The surface that the nanobody covered on its target, a DNA transposition protein from Chromobacterium, was built mostly from helices. It joined a stretch near the start of the chain to helices and short loops nearer the end, and mixed hydrophobic side chains with charged and polar ones. All complexes described here were computer models, and the binding outcomes drawn from them were predicted rather than measured.

Target sequence: MTVANIAPALPETMRLVAELIGLPRTLQLVQALGGTTLPISKNQSKAGQLRFAALVEVIGEDAAASLTHHFGGDILYVPRCSQALRLARNQQLLSDFDQLLDQGLGANEAVSVLAIRFQLSDRMVWRVLKTPSQDLH

Starting nanobody: QVQLQESGGGLVQPGGSLRLSCAASGDVSRINSMGWYRQSPGKQRELVATINGNGRARHVYSVKGRFTISRENAKNAWYLQMNSLKPEDTGVYYCHARYLFFSASWGQGTQVTVSS

Co-folded model of the target and the binder:
């Protein structure tokens, strides 16, 4: 089991977002919108309502409302955060591997299951298991 | 939060077919991927297939070529088409939603029984 904290791998603005809406929803935001700017409107113009609805589709209504309350009237840059996303994927994969072994699977069988679950190659899964540091790939 | 409900299970002869459905309600827009799992008598729950947000499907070796996972976005529904069923496919089938990499919800399960 790793003890790595994904939040330090996030840029400062995304750490603030994680404090407002939680880390899982922040990771969904950066996965969907990374490398883009996100105008956060205070008003109820038709364009603003469409942008809010699109944000709700990514992170849910409660989280979208929290971002609107905090950042209303601003433009939020959403960084790609590839390193943080990779770290989060790898930490969950390691946790899932341990659970599969506890359930009685052999290591090769568990790797095959994780490759399917995480949509990775078997080689990549083995690479993560053998080198569970931050992975730039 | 999201709620999941499976349907379409039943009794079928070897070589037959079934189509399982998983209907999602609640916070469905956050579902990043869906999986089908099964639990055979006396065994632990095991992965059968996954489909991610872009529609890419993967299947475990034992069902590859016989089972097909798919989704219908307009209905917030996922399916498992099961063909050429074998007695060893018998079990309770569950759908499982993930938010990105994290477990979000399990369905209640639907029984599939393959016997002559």
């Amino acid at each position: 089991m790793t003890v790595a904290n994904i939040a330090p791998a996030l840029p400062e603005t995304m750490r603030l977002v994680a404090e407002l809406i939680g880390l899982p929803r922040t990771l969904q935001l950066v996965q969907a919108l990374g490398g883009t700017t996100l105008p956060i409107s205070k008003n109820q113009s038709k364009a603003g309502q469409l942008r809010f609805a699109a944000l709700v589709e990514v992170i849910g209504e409660d989280a979208a409302a929290s971002l609107t309350h905090h950042f209303g009237g601003d433009i939020l840059y959403v960084p790609r955060c590839s390193q943080a996303l990779r770290l989060a994927r790898n930490q969950q994969l390691l946790s899932d591997f341990d659970q599969l072994l506890d359930q009685g699977l052999g290591a090769n069988e568990a790797v095959s299951v994780l490759a399917i679950r995480f949509q990775l190659s078997d080689r990549m899964v083995w690479r993560v298991l053998k080198t569970p540091s931050q992975d730039l790939h | 939060q999201v709620q999941l409900q499976e349907s379409g299970g039943g009794l079928v002869q070897p070589g037959g077919s079934l189509r399982l459905s998983c209907a999602a309600s609640g916070d469905v827009s956050r579902i990043n991927s869906m999986g089908w799992y099964r639990q055979s008598p006396g065994k632990q729950r095991e992965l059968v297939a996954t489909i991610n947000g872009n529609g890419r499907a993967r299947h475990v070796y034992s069902v590859k070529g016989r089972f097909t996972i798919s989704r219908e976005n307009a209905k917030n529904a996922w399916y498992l088409q099961m063909n050429s069923l074998k007695p060893e496919d018998t079990g309770v089938y569950y759908c499982h939603a993930r938010y990105l990499f994290f477990s979000a919800s399990w369905g209640q399960g639907t029984q599939v029984t393959v016997s002559s």

In the starting model, the binder's CDR1 loop lay near target Q28 and E57, while CDR2 and the adjoining framework covered target V113, I116, R117 and Q119. CDR3 reached from target P24 and L27 across to A88, Q92, D96 and F118. Each variant was compared with the parent, the best design at that point, and its changes were carried forward only if it improved on that parent.

The change Y99→H, in CDR3, was expected to hurt binding severely. The tyrosine had rested against target Q28, whereas the histidine variant could not be placed reliably on the target. With no dependable new contacts to inspect, the cause remained unclear, and the starting design stayed the parent.

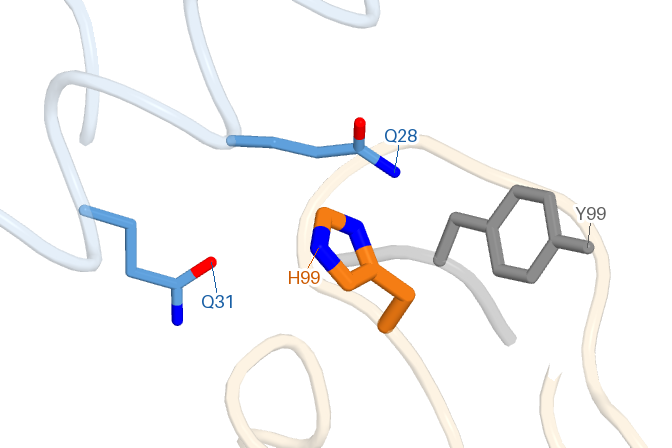
Binder Y99→H beside target Q28 and Q31, with the old side chain in gray, the new one in orange and target residues in blue. Here and below, any dashes link polar atoms that lie close in one sampled model; some don't hold up in repeat predictions, and the text doesn't count them.

In CDR2, R58→L was expected to help, and this variant became the parent. The arginine had hydrogen-bonded to the backbone of target A115 and L120; the leucine instead lay against target S112, V113 and I116. A nonpolar side chain plausibly suited this largely hydrophobic patch, although the whole binder also shifted. Binder N52 gained contact with target I116, while CDR1 lost hydrogen bonds to target Q28 and E57.

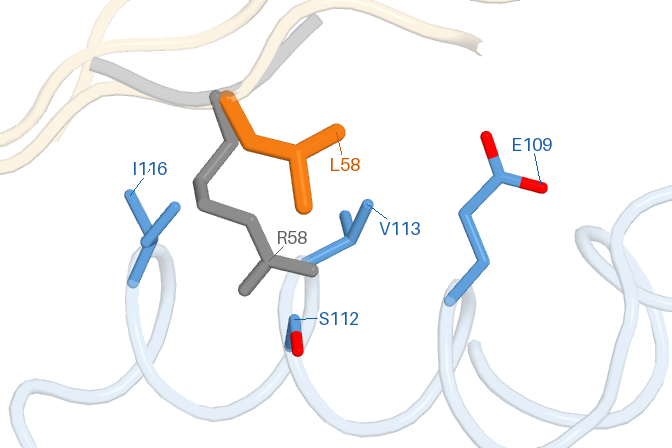
R58→L with target E109, S112, V113 and I116, the old binder superimposed on the new pose.

Made together in CDR3, R98→K and S103→N were expected to hurt, and neither was kept. The lysine preserved the arginine's salt bridge to target D96 but no longer packed against target R117. The asparagine found no lasting partner, where the serine had hydrogen-bonded to target Q28. Either loss could have mattered, and the variant did not separate them.

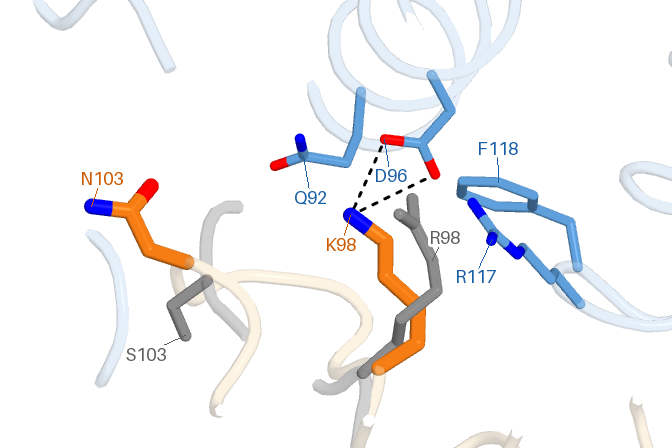
R98→K and S103→N with target Q92, D96, R117 and F118, the old binder superimposed on the new pose.

F102→V, also in CDR3, was expected to make little difference, so the parent stood. The phenylalanine had touched target L27 and A88, and the shorter valine made no consistent contact. New packing by its neighbours, binder L100 on target F118 and binder F101 on target Q31, may have compensated.

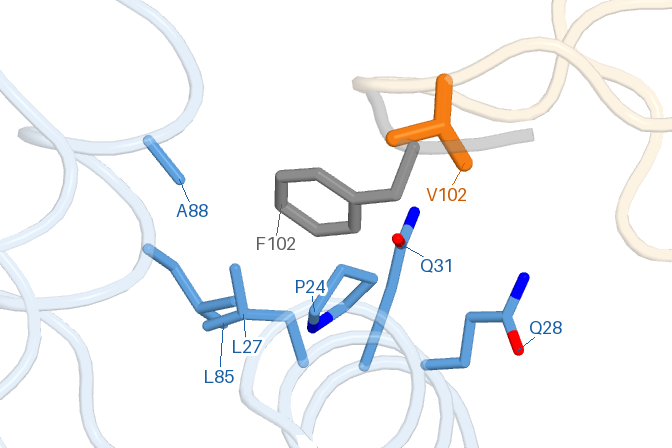
F102→V among target P24, L27, Q28, Q31, L85 and A88.

The variant carrying R98→W was expected to help binding and replaced the parent. The arginine had formed a salt bridge with target D96, but had also held its positive charge close to that of target R117. Tryptophan gave up the bridge and still packed against R117. Relief of charge repulsion was a likely explanation, since a neutral ring can lie along an arginine without that penalty. The gain came despite the loss of a hydrogen bond between binder Y37 and target R117.

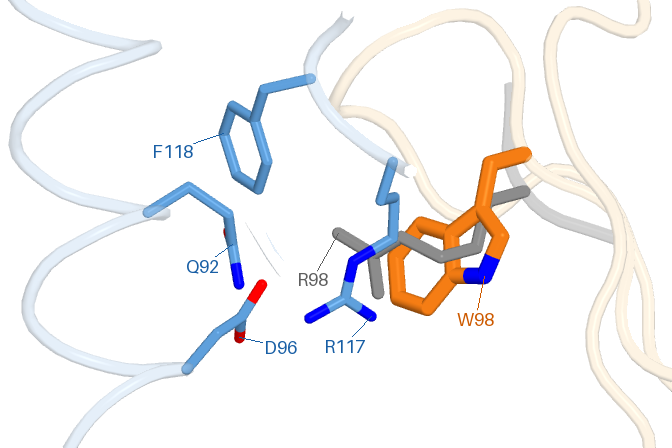
R98→W beside target Q92, D96, R117 and F118.

With W98→F, binding was expected to stay about the same, and the tryptophan was retained. The smaller ring also lay against target R117, and binder Y37 recovered its hydrogen bond to that residue. Nothing peculiar to tryptophan appeared necessary in this parent.

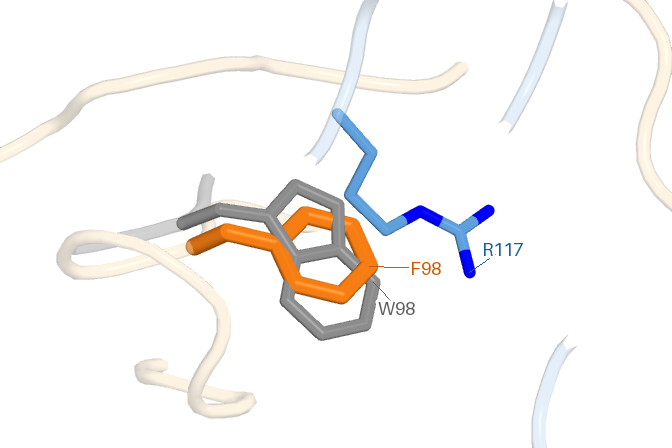
W98→F next to target R117.

N52→I, in CDR2, was expected to hurt and was set aside. Both side chains packed against target I116, but only the asparagine could hydrogen-bond to its backbone. Leaving that backbone group without its partner probably cost more than the added hydrophobic surface returned. The salt bridge between binder R56 and target D122 also disappeared, as did the packing of binder T50 on target I116.

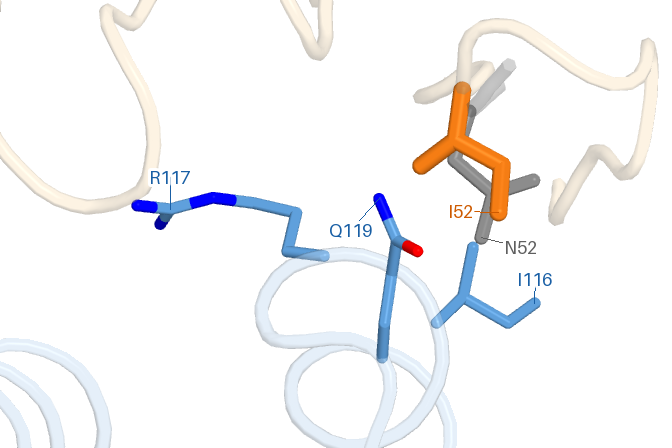
N52→I with target I116, R117 and Q119.

The CDR3 change W98→D was expected neither to help nor to hurt, and the parent was unchanged. The aspartate exchanged packing on target R117 for a hydrogen bond to target Q92, while binder N32 and Y37 gained hydrogen bonds to R117. That a small acid did about as well as either aromatic ring suggested that the earlier gain at this position owed more to removing positive charge than to adding bulk.

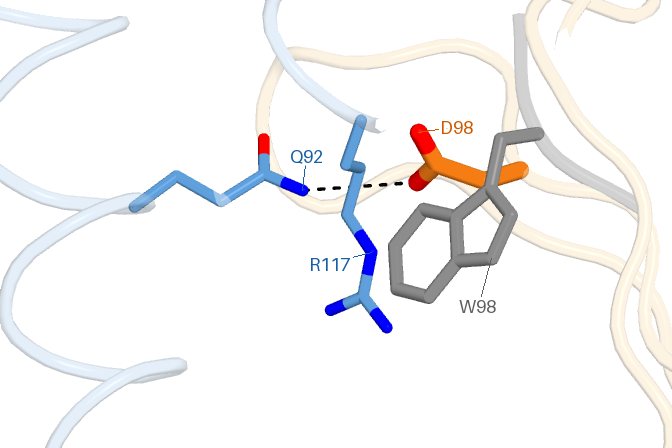
W98→D with target Q92 and R117, the old binder superimposed on the new pose.

No appreciable effect was expected from G53→K in CDR2, which was not carried forward. Glycine and lysine alike only grazed target Q119, so the long side chain seemed to be accommodated without adding a useful interaction.

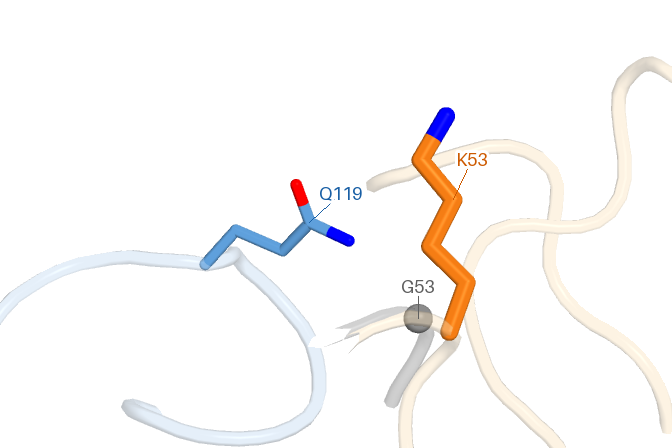
G53→K near target Q119.

Combining R30→S in CDR1 with F102→L in CDR3 was expected to help, and both changes passed into the parent. The arginine had only brushed target Q28, A32, E57 and V58, and the serine made no persistent contact. At binder position 102, packing moved from target L27, Q28 and Q31 to P24, R25 and Q28. Elsewhere, binder W98 gained a hydrogen bond to target D96, binder Y37 bonded to target R117, and binder L47 reached target L105. The binder may have settled better across the site, but neither change could be credited alone.

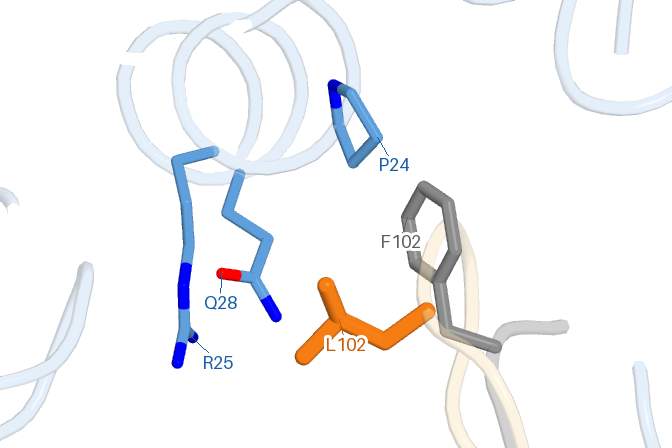
F102→L with target P24, R25 and Q28, the old binder superimposed on the new pose.

The CDR3 pair H96→E and W98→Q was expected to hurt and was discarded. Binder position 96 stayed at the fringe of target R117 with either side chain. The glutamine still packed on R117, but lacked the tryptophan's contacts with target Q92 and F118 and its hydrogen bond to target D96. Those losses may have contributed, although aspartate had been tolerated at position 98 in an earlier parent, and an effect of the new glutamate could not be excluded.

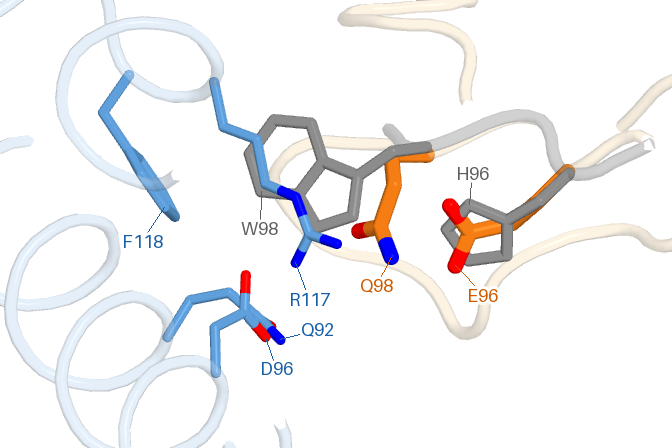
H96→E and W98→Q with target Q92, D96, R117 and F118.

Y99→R, in CDR3, was expected to help, making this variant the parent. Both residues hydrogen-bonded to target Q92 through their backbone, an interaction that needs no particular side chain. The arginine also came near target R25, a pairing of like charges that would ordinarily be unfavorable. Binder S29 gained packing on target E57, but the contacts did not readily explain the improvement.

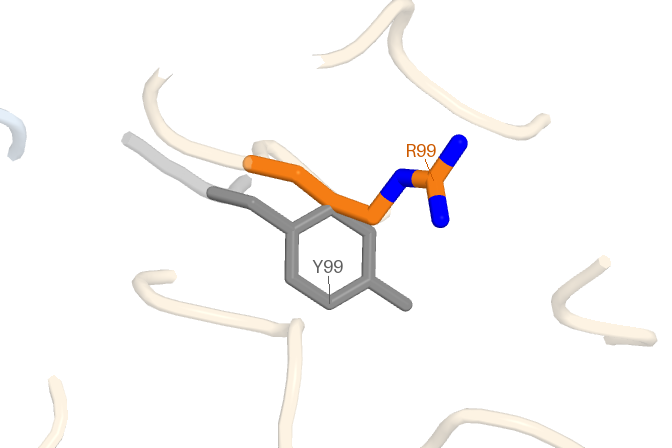
Y99→R, with no target residue near enough to be drawn.

In CDR2, A57→T was expected to leave binding much as it was, and the alanine stayed. Each residue made only glancing contact with target I116, so the threonine's extra methyl and hydroxyl groups apparently had little to engage.

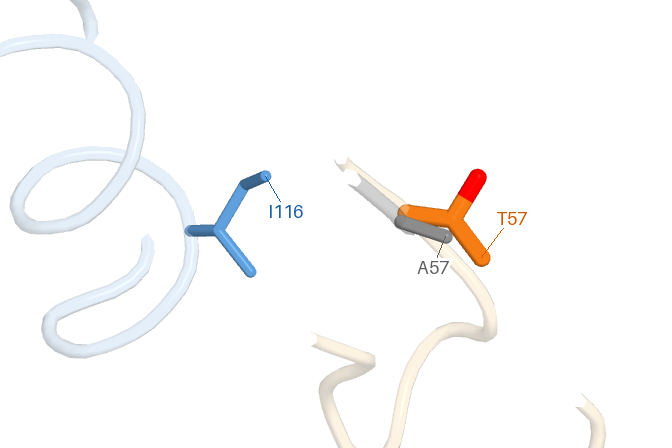
A57→T near target I116.

The CDR3 change F101→L was expected to hurt and was not adopted. The phenylalanine ring had spanned target L27, Q28, L85 and A88, linking helices far apart in sequence. Leucine kept the backbone hydrogen bond to target Q92 but packed only on A88, and was probably too small to fill the same space. The salt bridge from binder D27 to target R25 was lost as well.

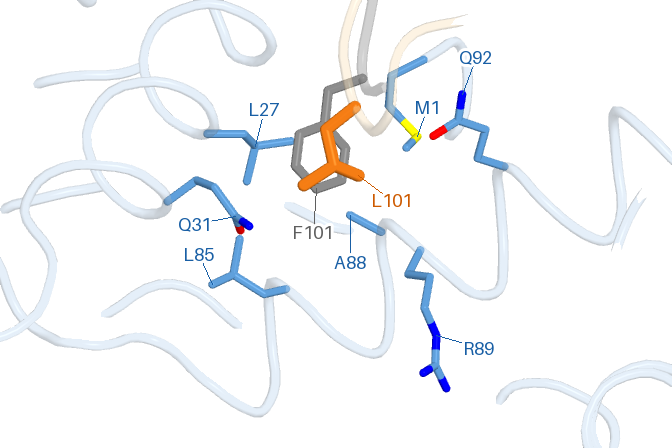
F101→L among target M1, L27, Q31, L85, A88, R89 and Q92.

For S33→G, in CDR1, the expected effect was negligible, and the parent was retained. The serine had scarcely reached target R117 and the glycine had no stable contact, consistent with a side chain that contributed little to the interface.

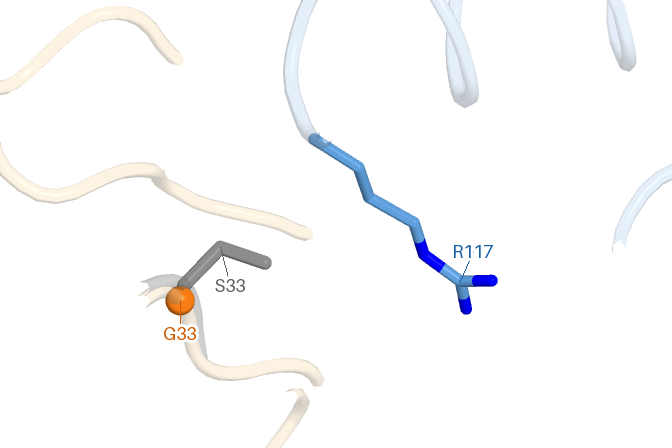
S33→G near target R117.

Together, L100→M and F101→L in CDR3 were expected to hurt badly, and both were dropped. The methionine kept the original leucine's contact with target F118 and added target R89. Leucine at binder position 101 touched target Q31 and A88 but lost the ring's contacts with L27, Q28 and L85, and binder L58 came away from target I116. The penalty exceeded that of F101→L alone, suggesting that the methionine added to the damage, at least in this combination.

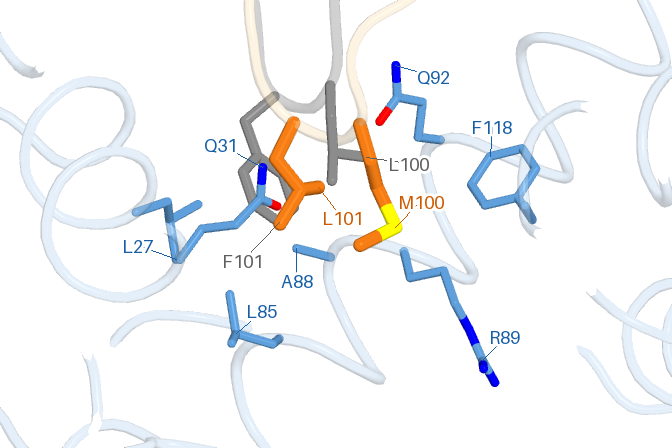
L100→M and F101→L with target L27, Q31, L85, A88, R89, Q92 and F118.

On its own, F101→M was expected to hurt greatly, so the phenylalanine remained. The methionine still reached target L27, L85 and A88, exchanged Q28 for M1, and kept the backbone bond to Q92. Binder L58 again lost contact with target I116. These modest differences did not fully account for so large an effect; taken with the leucine result, they suggested that the site favored a flat, rigid ring over hydrophobic character alone.

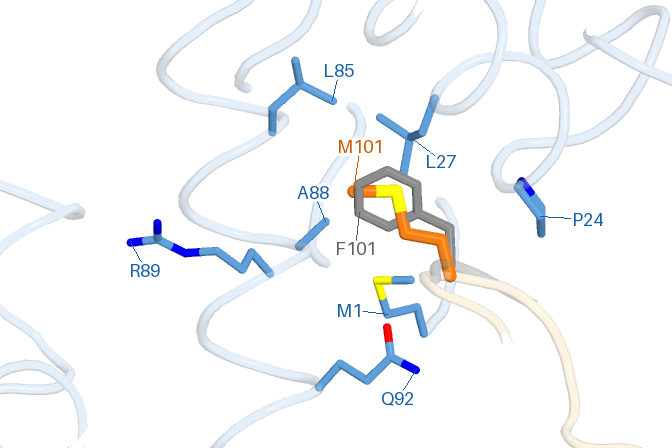
F101→M among target M1, P24, L27, L85, A88, R89 and Q92.

The binder change L100→Y was expected to hurt and was not kept. The tyrosine packed on target F118 as the leucine had, and added a hydrogen bond to its backbone. Meanwhile binder F101 took over the contact with target P24 from binder L102. The larger side chain may have disturbed the seating of CDR3 by more than the new bond could offset.

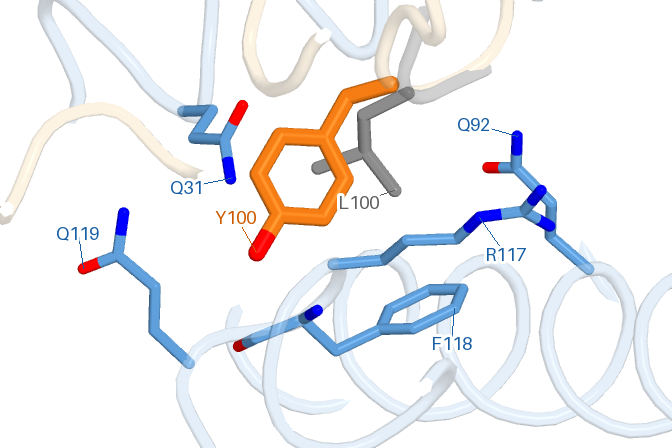
Binder L100→Y with target Q31, Q92, R117, F118 and Q119.

The best design overall carried R30→S, R58→L, R98→W, Y99→R and F102→L. It was predicted to bind far better than the starting nanobody, and its interface was modelled with confidence.

Final nanobody: QVQLQESGGGLVQPGGSLRLSCAASGDVSSINSMGWYRQSPGKQRELVATINGNGRALHVYSVKGRFTISRENAKNAWYLQMNSLKPEDTGVYYCHAWRLFLSASWGQGTQVTVSS

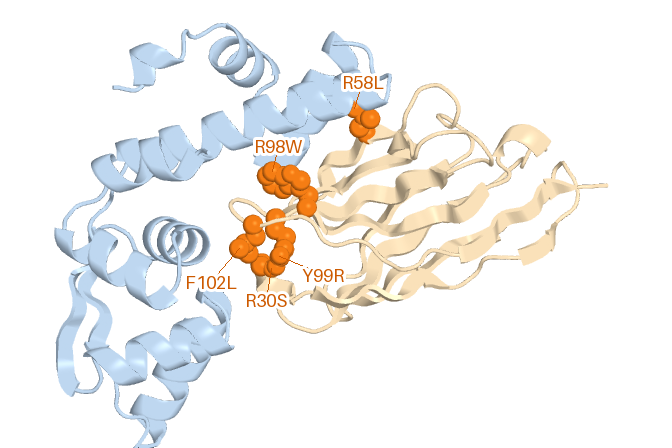
The final complex, with the target in pale blue, the binder in pale orange and the side chains that differ from the start as orange spheres.

Taken together, the predictions favored a binder whose CDR3 bridged the target's helices with closely fitting side chains. The clearest preference was for phenylalanine at binder position 101, against target L27, Q28, L85 and A88. Leucine was favored at binder position 100, beside target F118. At binder position 98, next to target R117, the models preferred a side chain without positive charge: tryptophan, phenylalanine and aspartate fared alike when compared, and in the final complex tryptophan also engaged target Q92, D96 and F118. Binder position 102 was more permissive, with leucine there favored jointly with serine at 30. Arginine was preferred at 99, for reasons the contacts left open.

On the other side of the interface, the predictions favored leucine at binder position 58, on the patch around target V113 and I116, and asparagine at 52 to satisfy the backbone of target I116. Binder Y37 and L47 supported this region, and salt bridges joined binder D27 to target R25 and binder R56 to target D122, although none of these binder residues was varied. The changes tried at the peripheral binder positions 33, 53 and 57 offered no gain. The models argued against leucine or methionine at 101, tyrosine at 100, histidine at 99 and isoleucine at 52, and against the pairs R98→K with S103→N and H96→E with W98→Q.